# Shaping a nanobody against D-ribose pyranase

Our target is D-ribose pyranase, an enzyme that interconverts the ring forms of ribose. The site is a helical stretch of its surface with the loop and strand that follow, where charged and hydrophobic side chains lie close together.

Here is the target: MKKSGILNKEICNLIGSMGHTDLLVISDSGLPIASDRYRIDVSIVGGKPGVFDVLDPVLEELEVEKVIFSEEMKTVSPKCLEETLKHLPEGIEVEFVPHVKFKELTNTQSKGVIRTGEQIPYSSIILVGGVTY

And here is our starting binder, a nanobody: QVQLVESGGGLVQAGGSLRLSCGASGTTTIPKIMGWYRQASGKQRELVASILKSGITIYADSVKGRFTISRDNAKNTVYLQMNSLKPEDTAVYYCKAFLKSSGIMHDYWGQGTQVTVSS

Predicted structure:
Amino acid sequence: MKKSGILNKEICNLIGSMGHTDLLVISDSGLPIASDRYRIDVSIVGGKPGVFDVLDPVLEELEVEKVIFSEEMKTVSPKCLEETLKHLPEGIEVEFVPHVKFKELTNTQSKGVIRTGEQIPYSSIILVGGVTY
Amino acid sequence: QVQLVESGGGLVQAGGSLRLSCGASGTTTIPKIMGWYRQASGKQRELVASILKSGITIYADSVKGRFTISRDNAKNTVYLQMNSLKPEDTAVYYCKAFLKSSGIMHDYWGQGTQVTVSS
Repeated sequence: MKKSGILNKEICNLIGSMGHTDLLVISDSGLPIASDRYRIDVSIVGGKPGVFDVLDPVLEELEVEKVIFSEEMKTVSPKCLEETLKHLPEGIEVEFVPHVKFKELTNTQSKGVIRTGEQIPYSSIILVGGVTY
Repeated sequence: QVQLVESGGGLVQAGGSLRLSCGASGTTTIPKIMGWYRQASGKQRELVASILKSGITIYADSVKGRFTISRDNAKNTVYLQMNSLKPEDTAVYYCKAFLKSSGIMHDYWGQGTQVTVSS
């Protein structure tokens, strides 16, 4: 069996397929995900797993150069936004886009979407793949 | 040894203004996040505003447009300009800094400063 790190085979596959500027999305439970996206649904019930339960292990294994949030998160879920920023690497670029654009990026450009049970509004995160060299 | 010291609290009439300051001492590290929280009597501590090292700001909806957060990275100091104050803004205001100390990221909190807005 796998000795350490992420055990979920579909998440490992998604991380392994990520190139420079590819998009990996970690979604709350309500984010619409188009049927043609690679959806990895890890949700069990509301709130479980939370976004950080997925974000933290992913950041251990994926080089990320930028994160994208919905602009609405700033006003609707500012406490969650502040907490999320604590989980990100030092100096990472942070971008805010209208939620309409966030959904467009997710459903037309993402390499995959990991759906969590998170119920905090606008708590979804787009990770933009970086390079290690 | 990282210590946060707030100043600028006090009593003000509704519609008035106050400016809070908070300096972080005992470190040369520029905090990743600095911010202000408040706790009114009988309520939970809530986020007021935060500012990243890069200058990105976060505001609670209840203060947006009235409060302005800023920071001076050279002085490890964060400021909160509070305009158009309302009685509902009455609370103890706490400074927070999130920074690496001894290899680990920690939240550090000030002792708080009272802001009282009279009607």

Every structure and binding outcome you will meet is a computational prediction, with no assay behind it. Residues are numbered sequentially along each chain, not by an antibody scheme. A script picks the substitutions, and we compare each mutant with the parent sequence, meaning the best design so far.

## Ser54→Asn, Ile56→Leu and Lys100→Arg

In the binder's CDR2, Ile56 rests on target Val94 and Phe96, while binder Ser54 and CDR3's Lys100 have no lasting partner. We set the mutant against the parent sequence, and its predicted binding is superior, so all three substitutions stay.

Leu56 keeps both strand contacts and adds target Leu85, Asn54 grazes target Ile92, and Arg100 stays free. Leucine branches farther from the backbone and may bridge helix and strand better, though we cannot credit it alone.

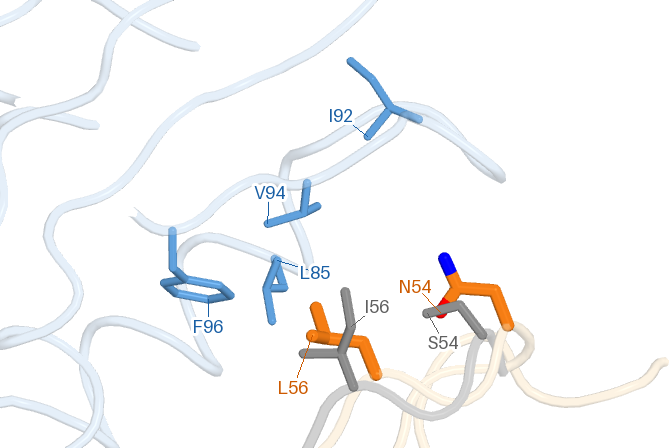
Ile56→Leu and Ser54→Asn, with old side chains gray, new ones orange, and target Leu85, Ile92, Val94 and Phe96 blue. Here and below, any dashes link polar atoms that lie close in one sampled model; the text counts only contacts that most of the models share.

## Asn54→Leu and Phe98→Trp

Binder Asn54 only brushes target Ile92, whereas Phe98, in CDR3, lies against target Lys86. Modeling suggests that with these substitutions the binder loses much of its affinity.

The mutant cannot be placed reliably, so we have no new contacts to read. A phenyl ring suits the hydrocarbon stem of a lysine, and tryptophan may be too large there.

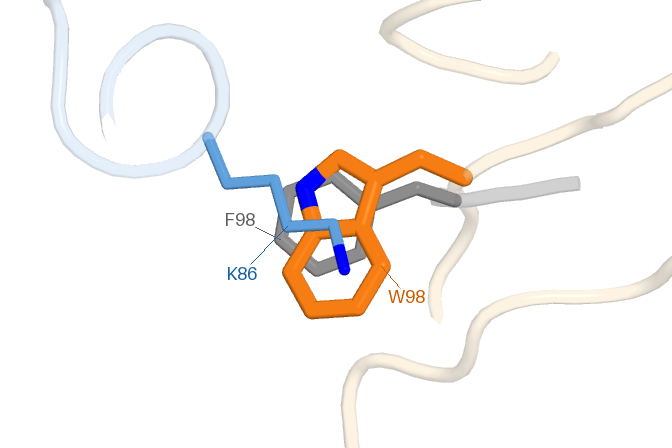
Phe98→Trp beside target Lys86.

## Leu52→Phe and Phe98→Glu

Now we change CDR2's Leu52, which touches target Leu85, along with Phe98, the ring against target Lys86. The computed outcome for binding is a steep decline.

No trustworthy complex emerges. You might expect glutamate to pair with the lysine, but it gives up the ring's nonpolar surface, and the bulkier Phe52 may add crowding.

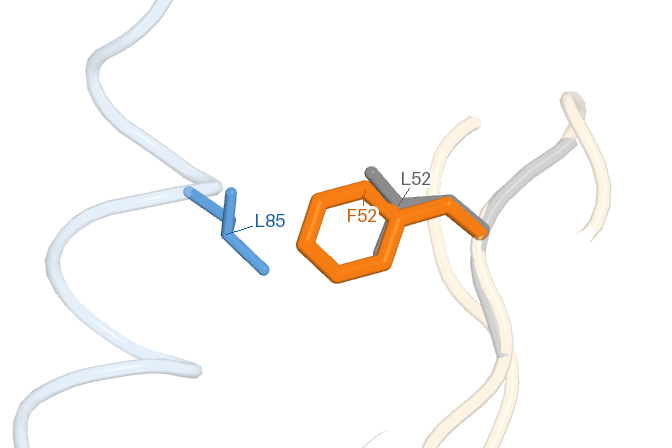
Leu52→Phe, overlaid on the parent's pose, with target Leu85.

## Ile33→Val and Phe98→Tyr

Ile33, in CDR1, covers target Leu85 and Lys86, sharing that lysine with binder Phe98. Carrying these substitutions, the nanobody is predicted to be a far weaker binder than the parent sequence.

Its position on the target becomes uncertain, although we remove just one methyl group and add one hydroxyl. That suggests a close fit at one or both positions.

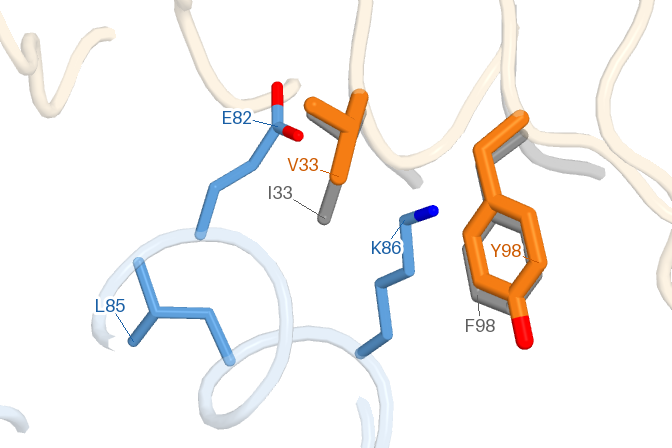
Ile33→Val and Phe98→Tyr near target Glu82, Leu85 and Lys86.

## Ile33→Arg and Leu56→Met

Both of these binder residues touch target Leu85, with Ile33 also reaching Lys86, and Leu56 reaching Val94 and Phe96. Replacing them greatly weakens modeled binding.

The model settles on no dependable arrangement. Arginine plausibly brings an unwelcome positive charge next to target Lys86, and we cannot separate out the effect of methionine.

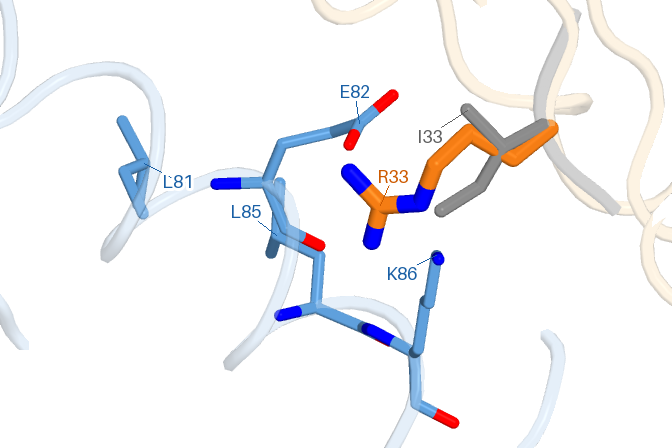
Ile33→Arg, superimposed on the parent's pose, with target Leu81, Glu82, Leu85 and Lys86.

## Ile33→Glu and Ile58→Val

Binder Ile33 sits on target Leu85 and Lys86, and CDR2's Ile58 lies along target Pro78, Leu81, Glu82 and Leu85. Set against the parent sequence, this mutant's computed binding is far inferior.

We get no credible geometry. With either charge at position 33 faring badly, a nonpolar side chain seems preferred, though shortening Ile58 could also cost packing.

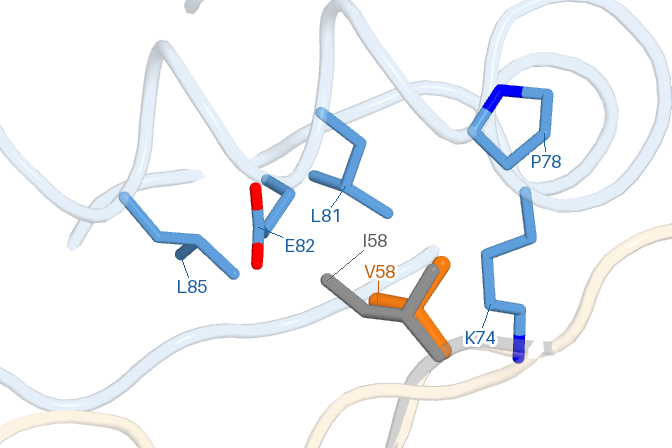
Ile58→Val, laid over the parent's pose, with target Lys74, Pro78, Leu81, Glu82 and Leu85.

## Ile58→Gln and Lys96→His

Binder Ile58 lines the target helix, and CDR3's Lys96 forms a salt bridge with target Glu82, close to the like charge of target Lys86. Modeling suggests a large loss of affinity with this pair.

The binding mode is unresolved. Glutamine puts a polar amide against largely nonpolar surface, and histidine, shorter and mostly neutral, probably cannot maintain the salt bridge.

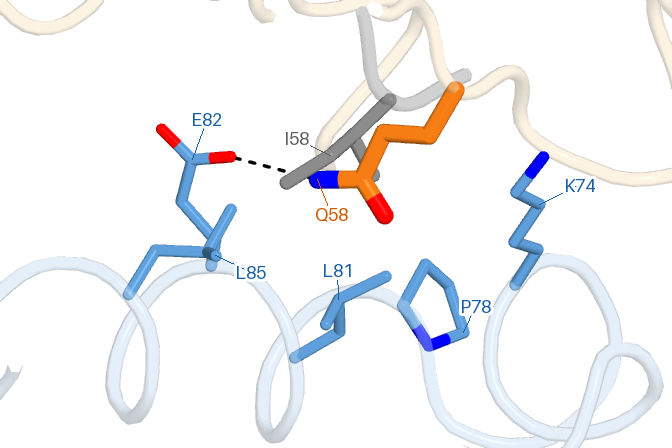
Ile58→Gln among target Lys74, Pro78, Leu81, Glu82 and Leu85.

## Thr29→Phe and Leu99→Gln

Here we change Thr29 in CDR1 and Leu99 in CDR3, neither of which steadily touches the target. The predicted outcome is an improvement, and this mutant becomes the parent sequence.

Phe29 makes no lasting contact and Gln99 just skims target Glu90, but look at the neighbors. Binder Arg100 now hydrogen-bonds to the backbone of target His87, and binder Met105 settles against Lys86 and His87. Meanwhile, binder Lys32 loses a hydrogen bond to the backbone of target Lys86. The benefit may be indirect, through a shift in how CDR3 sits.

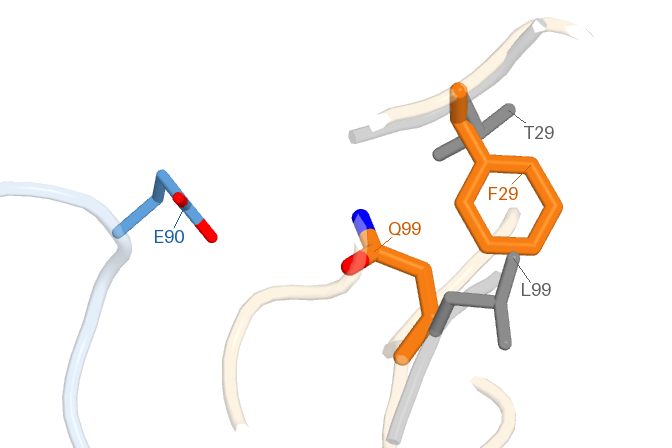
Leu99→Gln and Thr29→Phe, shown with target Glu90.

## Ile33→Phe, Ile58→Asp and Phe98→Ile

These binder residues all lie on the target helix: Ile33 on Leu85 and Lys86, Ile58 from Pro78 to Leu85, and Phe98 on Lys86. With all three replaced, the nanobody is expected to bind far more weakly.

No reliable pose is found. Aspartate near target Glu82 could be repelled, and the other substitutions may spoil the fit around Lys86.

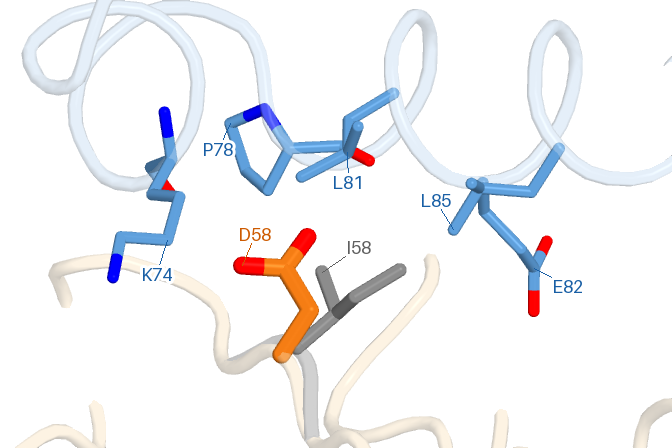
Ile58→Asp, overlaid on the parent's pose, with target Lys74, Pro78, Leu81, Glu82 and Leu85.

## Leu52→Thr and Ser101→Leu

Binder Leu52 leans on target Leu85, and CDR3's Ser101 has no regular partner. Substituting both strengthens predicted binding, and we carry them forward.

Thr52 now only grazes Leu85, and Leu101 finds no steady contact, so the contacts do not explain the gain. We do learn that position 52 can accept something smaller and more polar.

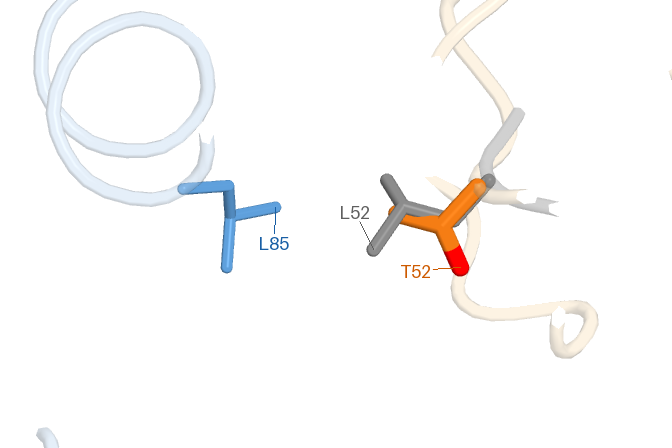
Leu52→Thr next to target Leu85.

## Lys53→Arg and Leu56→Lys

In CDR2, Lys53 forms a salt bridge with target Glu90, and Leu56 at this stage touches target Leu85 and Phe96. Compared with the parent sequence, the mutant's modeled binding is much poorer.

Its placement is too uncertain to interpret. Arginine preserves the charge at 53, so the likelier culprit is Lys56, a charge introduced into a hydrophobic patch.

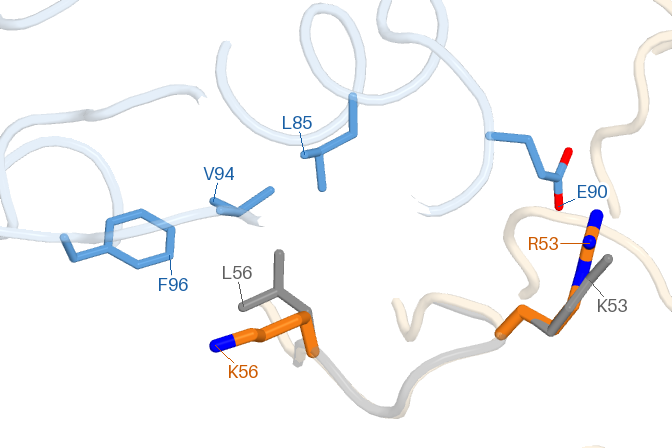
Leu56→Lys and Lys53→Arg, superimposed on the parent's pose, with target Leu85, Glu90, Val94 and Phe96.

## Leu56→Pro and Ile58→Thr

Binder Leu56 covers target Leu85 and Phe96, while Ile58 now covers Pro78, Leu81 and Glu82. The calculations suggest that affinity falls sharply upon these substitutions.

They offer no convincing complex. Proline restricts the backbone, and threonine is smaller and more polar than isoleucine, so together they probably erode CDR2's hydrophobic face.

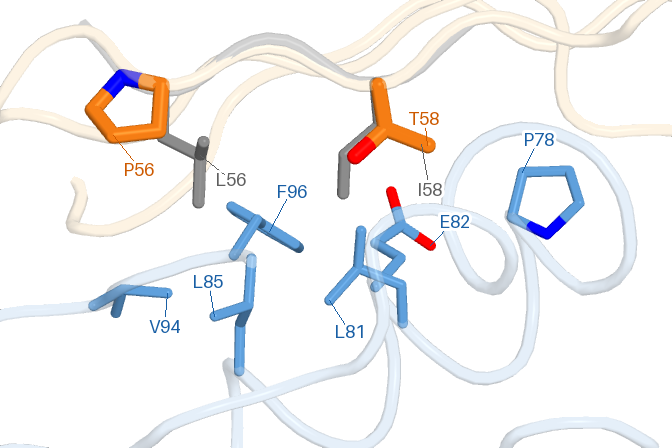
Ile58→Thr and Leu56→Pro, laid over the parent's pose, with target Pro78, Leu81, Glu82, Leu85, Val94 and Phe96.

## Arg100→Glu and Asp107→Arg

We reverse two charges in CDR3, where Arg100 by now lightly touches target Lys86 and His87, and Asp107 forms a salt bridge with that lysine. The predicted result is a severe decline in binding.

The mutant has no well-defined position. Arg107 would face Lys86 with a like charge, and Glu100 apparently cannot compensate.

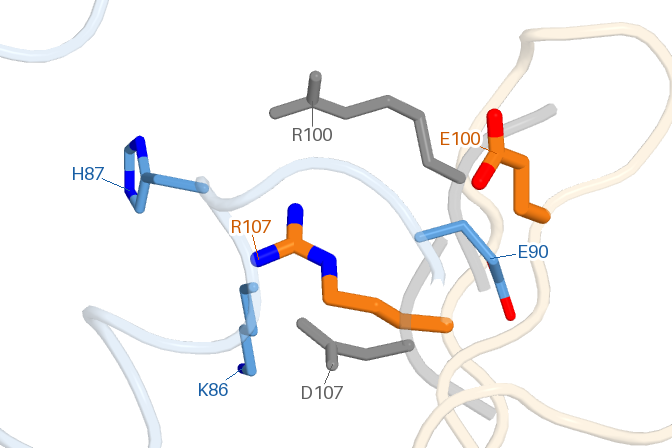
Asp107→Arg and Arg100→Glu, overlaid on the parent's pose, with target Lys86, His87 and Glu90.

## Ser50→Lys and Phe98→Ile

CDR2's Ser50 sits against target Glu82 and hydrogen-bonds to it, while binder Phe98 flanks target Lys86. Carrying this pair, the nanobody is computed to be a much weaker binder.

We have no dependable structure to inspect. Lysine complements glutamate in charge but may not fit in a serine's space, and losing the ring at 98 could matter as much.

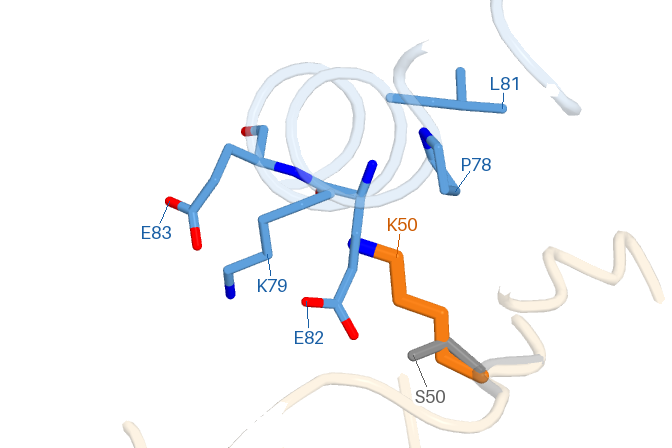
Ser50→Lys, superimposed on the parent's pose, with target Pro78, Lys79, Leu81, Glu82 and Glu83.

## Thr52→Trp and Ile58→Lys

Binder Thr52 just reaches target Leu85, and Ile58 rests on target Pro78, Leu81 and Glu82. These substitutions markedly weaken predicted binding.

The docking is again uncertain. Tryptophan may crowd position 52, and lysine probably replaces isoleucine's packing poorly, even with Glu82 nearby.

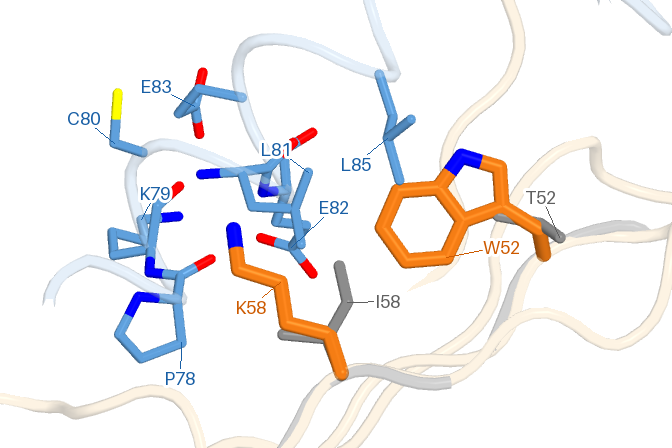
Ile58→Lys and Thr52→Trp, laid over the parent's pose, with target residues including Pro78, Leu81, Glu82 and Leu85.

## Lys96→Val and Gln99→Lys

Binder Lys96 pairs with target Glu82 while sitting near target Lys86, and binder Gln99 brushes target Glu90. Set against the parent sequence, the mutant's predicted binding is inferior.

Neither new residue holds a contact. Binder Asp107 also loses its salt bridge to Lys86, and binder Met105 leaves target His87. Any relief from lysine–lysine repulsion seems outweighed by these losses.

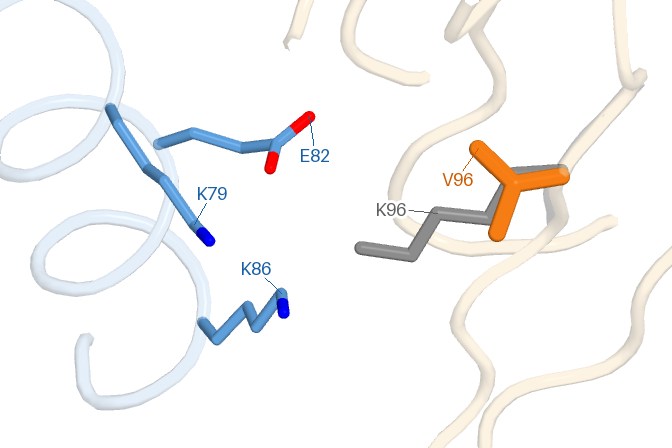
Lys96→Val with target Lys79, Glu82 and Lys86.

## Tyr59→Phe, Arg100→His and Asp107→Gly

CDR2's Tyr59 skims target Lys74 and Pro78. In CDR3, Arg100 skims target Lys86 and His87, and Asp107 pairs with Lys86. Modeling suggests that the mutant loses a great deal of affinity.

Phe59 keeps the same light contacts and His100 grazes target Glu90, but Gly107 has no steady partner, and binder Met105 comes off His87. The missing salt bridge is a likely contributor, although the preceding mutant loses it too and suffers less.

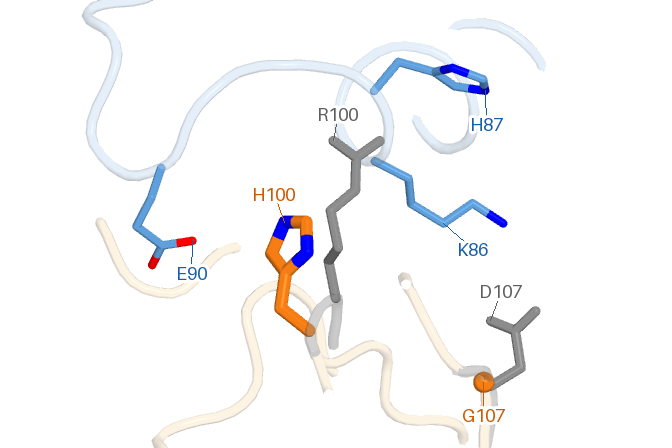
Arg100→His and Asp107→Gly near target Lys86, His87 and Glu90.

## Thr57→Glu, Phe98→His and Ser102→Gly

We change binder Phe98, which lies on target Lys86, together with CDR2's Thr57 and CDR3's Ser102, both without lasting contacts. The computed outcome for binding is a decline.

His98 still lies against Lys86, and the other two remain unengaged. A smaller, more polar ring may cover the lysine less well, but the contacts alone do not explain the drop.

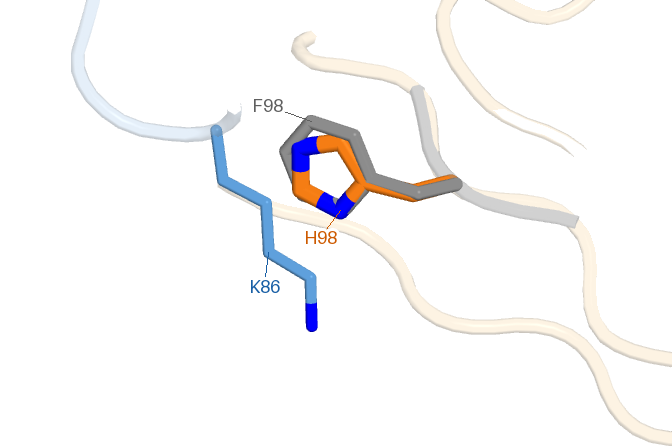
Phe98→His beside target Lys86.

## What this target wants from a binder

Our best design carries Thr29→Phe, Leu52→Thr, Ser54→Asn, Ile56→Leu, Leu99→Gln, Lys100→Arg and Ser101→Leu. It is predicted to bind far better than the starting nanobody, and its interface is modeled with confidence.

Here is its sequence: QVQLVESGGGLVQAGGSLRLSCGASGTTFIPKIMGWYRQASGKQRELVASITKNGLTIYADSVKGRFTISRDNAKNTVYLQMNSLKPEDTAVYYCKAFQRLSGIMHDYWGQGTQVTVSS

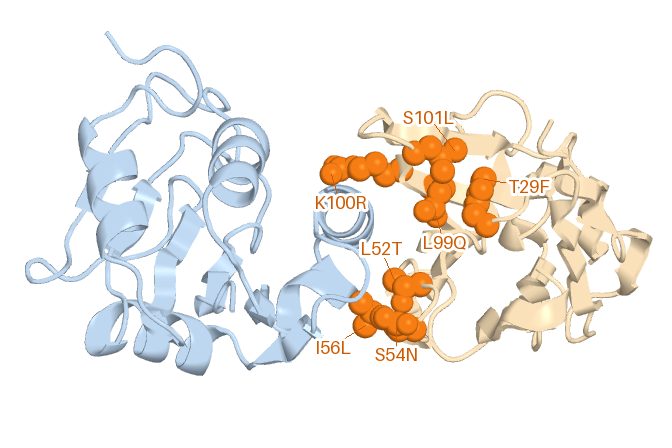
The whole final complex, with the target pale blue, the binder pale orange, and side chains that differ from the start as orange spheres.

So what do the predictions favor? First, they favor closely fitted nonpolar side chains: binder Ile58 on target Pro78 and Leu81, Leu56 on target Leu85 and Phe96, and Ile33 on target Leu85 and Lys86. Binder Phe98 and Met105 add cover around that lysine.

Second, they favor keeping partners for the target's polar groups. Target Glu82 takes hydrogen bonds from binder Tyr37 and Ser50 and a salt bridge from Lys96. Target Lys86 pairs with binder Asp107, target Glu90 pairs with binder Lys53, and binder Lys32 hydrogen-bonds to the target backbone at Leu85 and Leu88.

Because substitutions always come in groups here, advice about any one position is an inference. Still, the predictions argue against charges at binder positions 33, 56 and 58, against bulk at 50 and 52, and against replacing Lys96, Phe98 or Asp107. They favor preserving that core, with at most a subtle change of shape such as leucine at 56, and varying the loop positions around its edge.